Side-chain choices in a nanobody against a glycerophosphoryl diester phosphodiesterase

A site that mixes charged and nonpolar groups poses a problem of compensation. Covering its rings and aliphatic surfaces is generally favorable, but the neighboring charges lose water in the process and may need new partners. This site, on a glycerophosphoryl diester phosphodiesterase from Jiangellaceae, presented arginines and aspartates among prolines, histidines and tryptophans.

Target sequence: MTLTGGPPVLFAHRGAMAREPENTLPSFELALRLGATGLESDAWVSADGVVVLDHDGVVGPRFRRRPISAVPRAELPAHVPSLEELYAACGTDFELSLDVKDPAAFGPVVSVVRAAGVPPRTWLCHPSLSVVSRWREEAGDVRLVDSTRVSRLQDGVRGRARTLAARGIDAVNFHWQDWTPIYVDLFHEAGVHAFGWDAQTPKVLDRLLATGVDAVYGNHVDRLVAAAARLN

Starting nanobody, 119 residues: EVQLVESGGGVVQPGRSLRLSCAASGFTIKDFAMSWVRQAPGKGLEWIGDIFIGGDPYYNPSLKSLVTISRDDSTNTLYLQMNSLRAEDTAIYYCAKVEDLKSGKYDLWGKGTLVTVSS

Structure prediction before any mutation:
């Protein structure tokens, strides 16, 4: 059972990337039409302060690649959307999970999300517990996610659940293989949401959802939706 | 050309310290998350630690007290400082450019540098 008792969130990893180019407006729009209840992307900030969505954070041809942080928004490839353009095209009726790859993007992301009116539906992820902990002071109602693996926990699973609760971090995000019902229960007892990533096949999705996780991430929106429909 | 080249390996006595270097060309190290990984003889890959775009390091819990990861943006070089070396630290040490930390995926690897800890 999810922490809230409601259905798990179905995060479309980089949009409907099995069907459209990843991290593009067509991919995000298709994901929602196919029944995703959340979108996942990676946040960067341009040279002129615009939040944009891209996996690698670099643009340009193979031998002349530039970091997004060095390129003004107007010079970025047309397919690279801004976060504002995501909301303009897709509205706000979905959960949004963003890996904040460039630390400079945090403030601008929070500003855009507040202007769109959706802080509680926005989940900011980072693999460093210290980075996520520092975010708490300025995130307000924006949700914070510790994205890691069980093998990387210095304090074990129970210790991490206590630490996240004490620091006001809203969710933990593990690879699907790390989840068991016992681990989900540990985080839920602490009031922490449990998210599972890399869930690509129907068998993996059924196993992951059966643990009681609050969200899943996958490339195949049709598989996410079908698995959620199979869940009692 | 995009590449990573490790150096600084060799034979070292137990209890000593060693600093490994990883020179990057064809991209700017500070724009990516980077990792150190090692492989002891007959063993699988062991993750040592990461350094994130903002410069924050994050370490394998079993090695945290023994290693420090840093970078020098002016020379585009990643470093691994290892202290109080033991025989079990004998391994080939690699630096890698991170594609996906969640799955441990790397899209560029160095050739590795051998460290042998021997009395």
């Amino acid at each position: 059972m999810t922490l809230t008792g409601g259905p798990p969130v179905l995060f479309a990893h980089r949009g409907a990337m099995a069907r459209e180019p990843e991290n593009t407006l067509p991919s995000f729009e298709l994901a929602l039409r196919l029944g995703a209840t959340g979108l996942e992307s990676d946040a960067w900030v341009s040279a002129d302060g615009v939040v944009v969505l891209d996996h690698d954070g670099v643009v340009g041809p193979r031998f002349r690649r530039r970091p997004i942080s060095a390129v003004p928004r107007a010079e970025l490839p047309a397919h690279v959307p801004s976060l504002e353009e995501l909301y303009a095209a897709c509205g706000t009726d979905f959960e949004l999970s963003l890996d904040v790859k460039d630390p400079a993007a945090f403030g601008p992301v929070v500003s855009v999300v507040r202007a769109a009116g959706v802080p509680p539906r926005t989940w900011l992820c980072h693999p460093s517990l210290s980075v996520v902990s520092r975010w708490r002071e300025e995130a307000g109602d924006v949700r914070l996610v510790d994205s890691t693996r069980v093998s990387r926990l210095q304090d074990g699973v129970r210790g991490r659940a206590r630490t996240l609760a004490a620091r006001g971090i809203d969710a933990v995000n593990f690879h699907w293989q790390d989840w068991t019902p016992i681990y989900v229960d540990l985080f839920h007892e602490a009031g922490v949401h449990a998210f599972g990533w890399d869930a690509q096949t129907p068998k993996v999705l059924d196993r992951l959802l059966a643990t009681g996780v609050d969200a899943v991430y996958g490339n195949h929106v049709d598989r996410l939706v079908a698995a959620a429909a199979r869940l009692n | 050309e995009v590449q990573l080249v490790e150096s600084g390996g060799g034979v070292v006595q137990p209890g000593r310290s060693l600093r490994l270097s990883c020179a990057a060309s064809g991209f700017t190290i500070k724009d990516f998350a980077m990792s150190w990984v090692r492989q002891a003889p007959g063993k699988g890959l062991e993750w040592i630690g990461d350094i994130f775009i903002g410069g924050d390091p994050y370490y394998n819990p079993s090695l945290k007290s023994l290693v420090t990861i840093s970078r020098d943006d002016s020379t585009n070089t990643l470093y691994l400082q290892m202290n109080s070396l033991r025989a079990e630290d004998t391994a080939i040490y690699y630096c890698a450019k991170v594609e996906d930390l969640k799955s441990g995926k790397y899209d560029l690897w160095g050739k590795g540098t051998l460290v042998t800890v021997s009395s």

Residues are numbered sequentially along each chain, without an antibody numbering scheme. Every structure and outcome below reflects how a predictive model saw the interface, and none was measured in a laboratory. Each step was applied to the best design so far, called the baseline.

At the start, the nanobody's first binding loop, CDR1, lay against target Val58 and Pro67. CDR2 covered target His126 through Ser128 and formed salt bridges to Arg134 and Arg152, while CDR3 reached target Asp99, Pro127 and Trp197.

The first step combined Asp31→Phe and Phe32→Tyr in CDR1, and the model judged the variant less likely to bind. Binder Asp31 had rested on target Pro67, and binder Phe32 on target Val58. The variant could not be placed reliably, so there were no new contacts to interpret. Added bulk may have been the difficulty, but neither mutation was tested alone. Both were dropped.

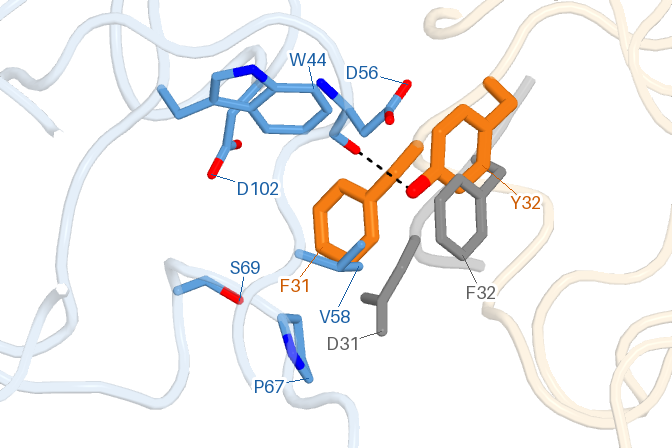
Asp31→Phe and Phe32→Tyr, with old side chains in gray, new ones in orange, and target residues including Val58 and Pro67 in blue. The close-ups each come from a single predicted structure, whose polar contacts are dashed; the text follows the consensus of the predictions, so the two can differ.

Lys102→Trp, in CDR3, also lowered the predicted likelihood of binding. The lysine had paired its charge with target Asp99 while lying against target Trp197. With tryptophan, the model found no dependable arrangement of the complex. A rigid indole may have been hard to fit where a flexible chain had reached, and the starting design remained the baseline.

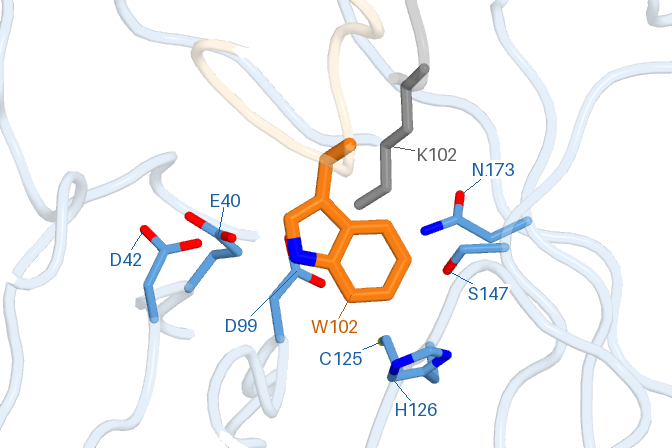
Lys102→Trp, with the variant laid onto the earlier design's pose near target Glu40, Asp99, His126 and Ser147.

At the adjacent position, Leu101→Trp made the nanobody more likely to bind, by the model. Leucine had touched target Pro127, whereas tryptophan spread across Pro127, Ser147, Thr148, Arg152 and Trp197. CDR2 adjusted too. Binder Ile53 met target Asp102, and the backbones of binder Ile53 and Gly54 gained hydrogen bonds to target His126 and Arg134, respectively. Meanwhile binder Phe52 left target His126, and binder Asp56 lost its salt bridge to Arg134. The indole's broader surface plausibly supplied the advantage, and Trp101 entered the baseline.

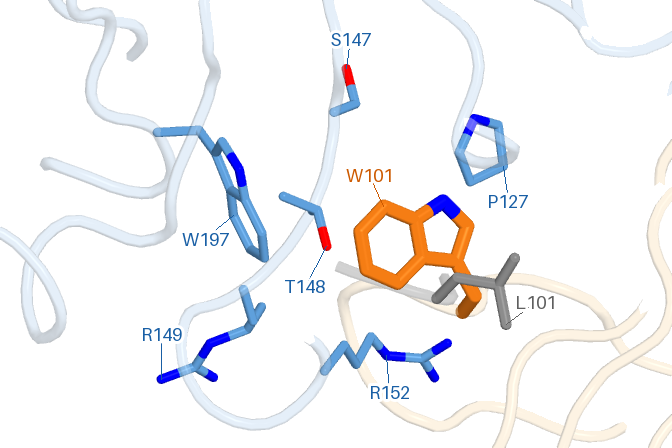
Leu101→Trp among target Pro127, Ser147, Thr148, Arg152 and Trp197.

With Tyr58→Glu in CDR2, predicted binding became far more likely. In the baseline, the tyrosine lay against target Ser128 and Leu129 and hydrogen-bonded to the Leu129 backbone. Glutamate kept that bond and the contact with Ser128, to which it added a hydrogen bond. Binder Asp56 recovered its bridge to target Arg134 and touched Val131, and binder Phe52 returned to His126, while the contacts just acquired by Ile53 and Gly54 disappeared. A carboxylate is well suited to hydroxyl and backbone amide donors, although the wider adjustment of the loop may also have contributed. The mutation was kept.

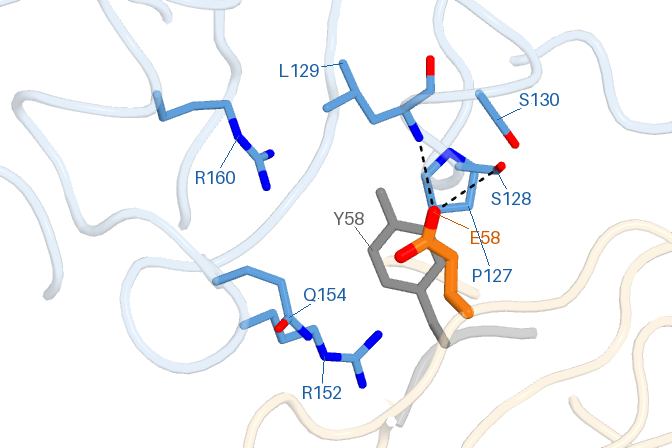
Tyr58→Glu beside target Ser128, Leu129, Ser130 and Arg152.

Lys102→Ile gave a variant that the model considered less likely to bind. Isoleucine stayed against target Trp197 and reached Ser147, but the salt bridge to target Asp99 was gone. Nearby, binder Ser103 met target Trp197 and binder Asp100 lost contact with target His55. The new packing apparently did not repay these losses, so lysine stayed.

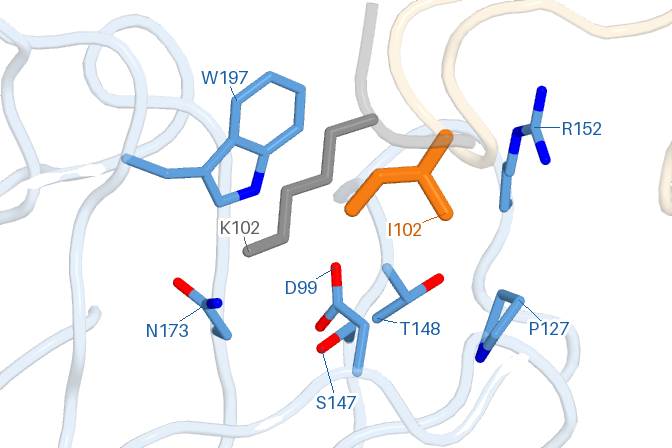
Lys102→Ile with target Asp99, Ser147 and Trp197.

Lengthening a CDR2 acid through Asp56→Glu left the modelled prospect of binding about the same. Either side chain touched target Val131 and paired with target Arg134. Binder Glu58, however, lost its interactions with target Ser128 and Leu129. That this carried no evident cost cautioned against attributing the earlier gain at position 58 entirely to hydrogen bonds. The baseline retained aspartate.

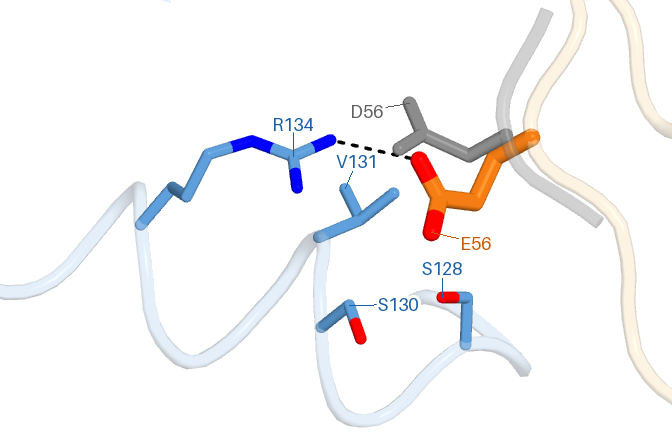
Binder Asp56→Glu near target Ser128, Ser130, Val131 and Arg134.

Phe52→Tyr and Lys102→Tyr were introduced together, and the variant was about as likely to bind as the baseline, by the model. Binder Tyr52 preserved the packing on target His126, Pro127 and Ser128 and added a hydrogen bond to Arg152. Binder Tyr102 replaced the salt bridge with hydrogen bonds to target Asp99 and Ser147, resting against both and against Trp197. Binder Asp100 again lost target His55. The exchanges may have balanced, or one mutation may have offset the other. Neither was carried forward.

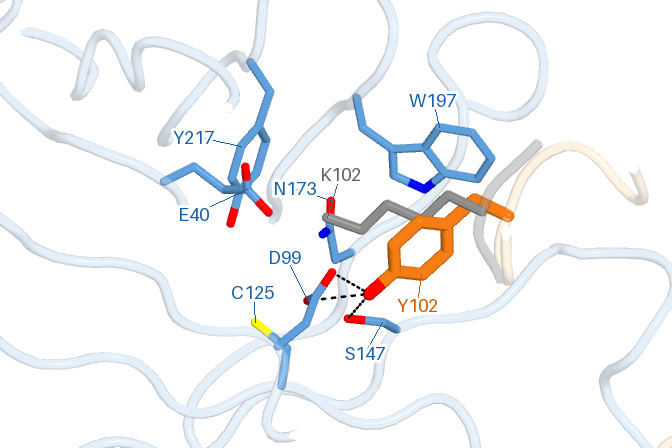
Lys102→Tyr among target Glu40, Asp99, Ser147 and Trp197.

Pro57→Thr, in CDR2, raised the computed likelihood of binding. Both residues only grazed target Ser128, so the contacts did not explain the result. Removing proline's restraint on the backbone might have let the loop settle more comfortably. Thr57 joined the baseline.

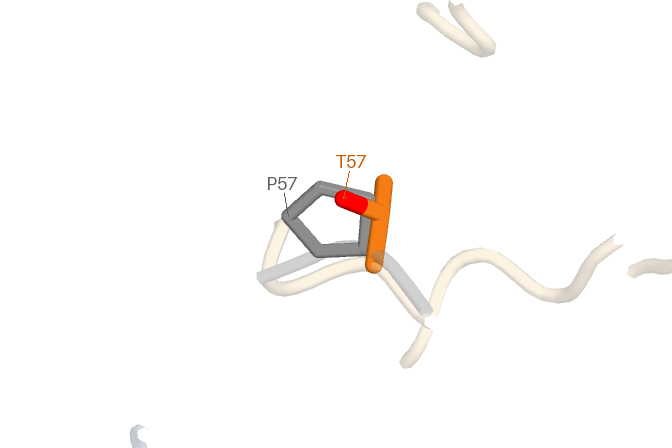
Pro57→Thr, with no target residue close enough to be drawn.

The next step paired Asp50→Glu in CDR2 with Asp100→Ser in CDR3, and the predicted chance of binding was essentially unchanged. Binder Asp50 had formed a salt bridge to target Arg152, which the longer glutamate scarcely touched. Binder Asp100 had bridged to target Arg14 and leaned on His55, whereas serine offered a hydrogen bond to Arg14. Binder Lys102 also met target His13, and binder Asp107 came near the like charge of target Asp56. The lost bridges seemed dispensable in this combination, but the pair was not adopted.

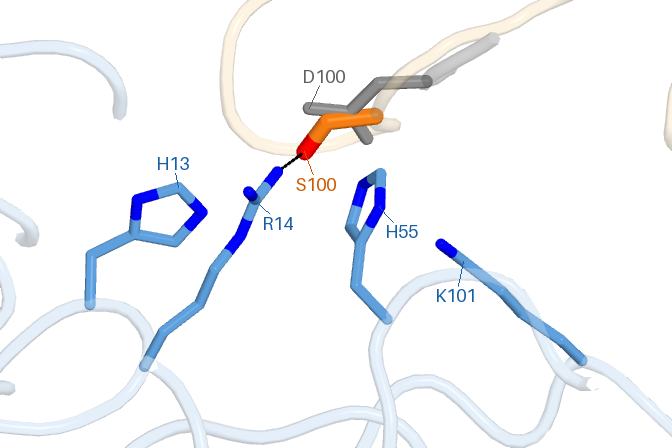
Asp100→Ser near target His13, Arg14, His55 and Lys101.

Asp100→Gln together with Lys102→Leu made binding more likely in the model's view. Glutamine gave up the bridge to target Arg14 and the contact with His55, merely brushing His13, Arg14 and Trp197. Leucine surrendered the lysine's bridges, which in this baseline involved target Glu40 as well as Asp99, and settled against Pro127, Ser147, Thr148, Arg152 and Trp197. Broader packing with less charge to bury may have outweighed the lost ion pairs. Isoleucine had fared worse at position 102, so nonpolar character alone was no explanation. Leucine's shape, the accompanying glutamine or both could have mattered, and the two were kept together.

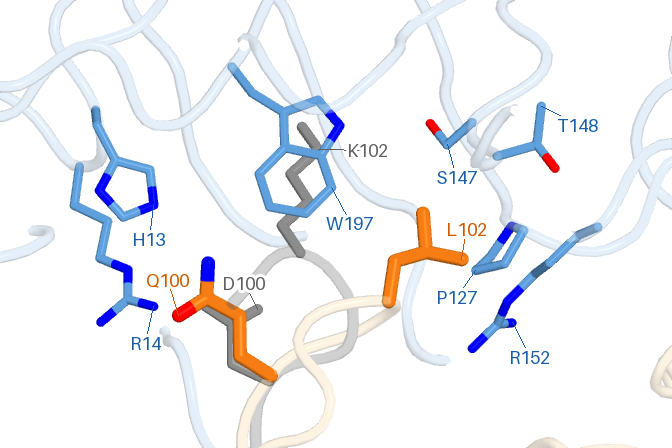
Asp100→Gln and Lys102→Leu, with the old binder laid onto the new pose near target Arg14, Pro127, Ser147, Arg152 and Trp197.

After Ile53→Tyr in CDR2 and Trp101→Ala in CDR3, the model rated the nanobody far less likely to bind. Binder Trp101 by then lay against target Asp99, Lys101, His126 and Pro127, of which alanine retained only Pro127. Binder Ile53 had touched target Trp44 and Pro103. Tyrosine kept Trp44, exchanged Pro103 for Asp102 and hydrogen-bonded to target Ser69, while binder Leu102 gained target Arg149. The space vacated by the indole was a plausible cause, consistent with the earlier benefit of tryptophan, though the tyrosine's share could not be separated. Both mutations were discarded.

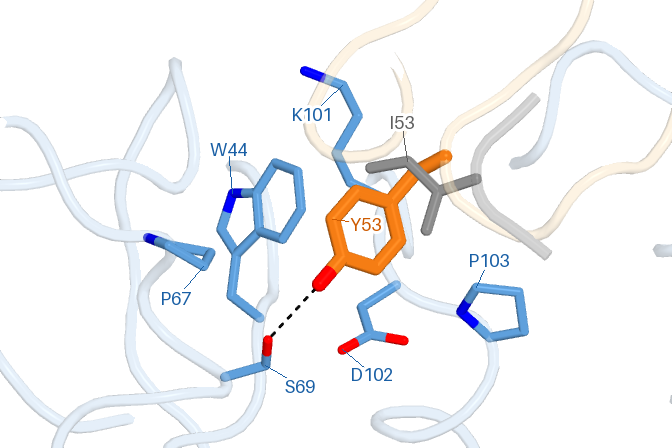
Ile53→Tyr beside target Trp44, Ser69, Asp102 and Pro103.

Phe52→His in CDR2 reduced the modelled likelihood of binding. Phenylalanine had covered target His126, Pro127 and Ser128. Histidine no longer reached Ser128, and binder Glu58 lost its hydrogen bond to the backbone of target Leu129. The smaller, more polar ring probably covered this stretch less well than either phenylalanine or tyrosine had. Phe52 was retained.

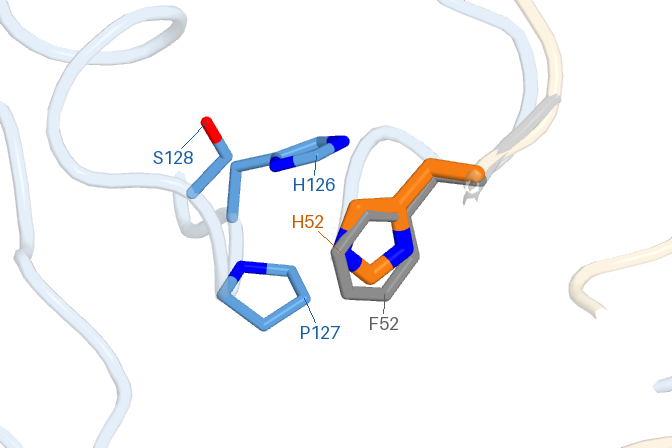
Phe52→His against target His126, Pro127 and Ser128.

Glu99→Gln in CDR3 made no appreciable difference to how likely the model found binding. Both side chains made only glancing contact with target His55, although binder Asp56 gained a hydrogen bond to target Ser130. The charge at this peripheral position seemed to matter little, and the baseline stood.

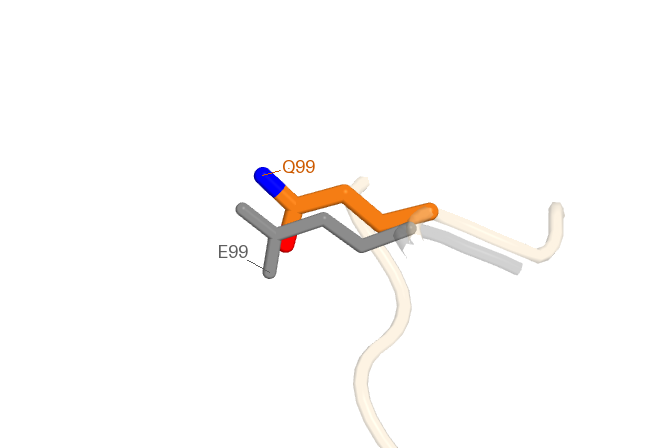
Glu99→Gln, with no target residue near enough to be shown.

With Glu99→Tyr, predicted binding was likewise about as likely as before. The ring rested against target His55, which glutamate had hardly reached, but the added contact brought no evident advantage. Glutamate stayed.

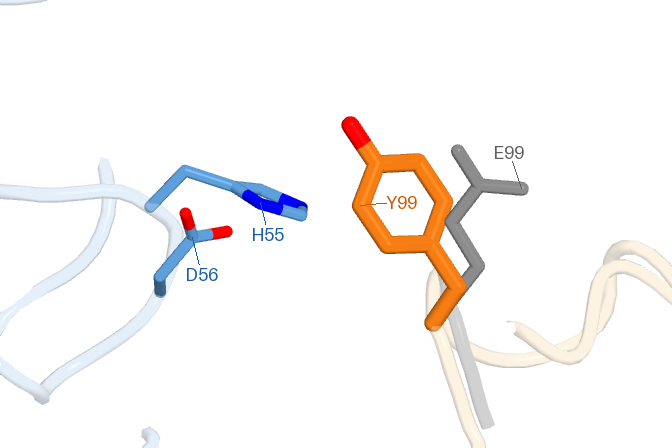
Glu99→Tyr beside target His55 and Asp56.

The best design overall carried Pro57→Thr, Tyr58→Glu, Asp100→Gln, Leu101→Trp and Lys102→Leu. By the model, it was far more likely to bind than the starting nanobody, and its interface was predicted with confidence.

Final sequence: EVQLVESGGGVVQPGRSLRLSCAASGFTIKDFAMSWVRQAPGKGLEWIGDIFIGGDTEYNPSLKSLVTISRDDSTNTLYLQMNSLRAEDTAIYYCAKVEQWLSGKYDLWGKGTLVTVSS

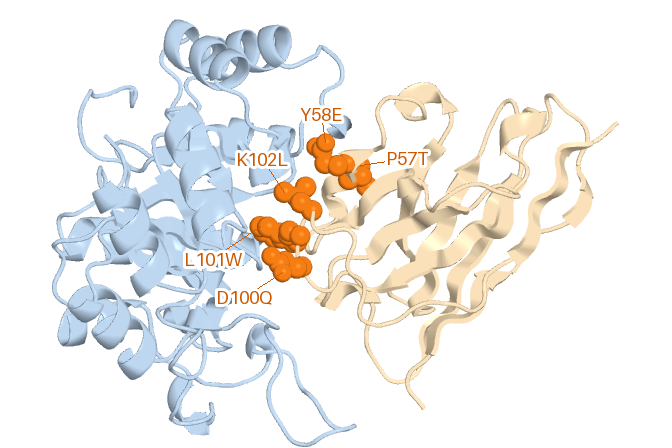
The whole final complex, with the target in pale blue, the binder in pale orange and side chains that differ from the start as orange spheres.

The predictions favored a binder that covered target His126 and Pro127 with broad aromatic rings, supplied by Phe52 and Trp101. They also preferred glutamate to tyrosine at binder position 58, beside target Ser128 and Leu129, and threonine to proline at 57. In CDR3 they favored Gln100 and Leu102 as a pair, with leucine lying against target Ser147, Thr148 and Trp197. Around this center, binder Ile53 met target Trp44 and Pro103, Asp50 paired with target Arg152, and either acid at position 56 served target Arg134. Framework Trp47, Pro61 and Lys64 contacted the target at Arg152 and Gln154 but were never varied, while binder position 99 tolerated both replacements tried.

The predictions disfavored histidine at binder position 52, tryptophan or isoleucine as lone replacements for Lys102, and the joint enlargement of positions 31 and 32. They weighed most heavily against alanine at 101 combined with tyrosine at 53.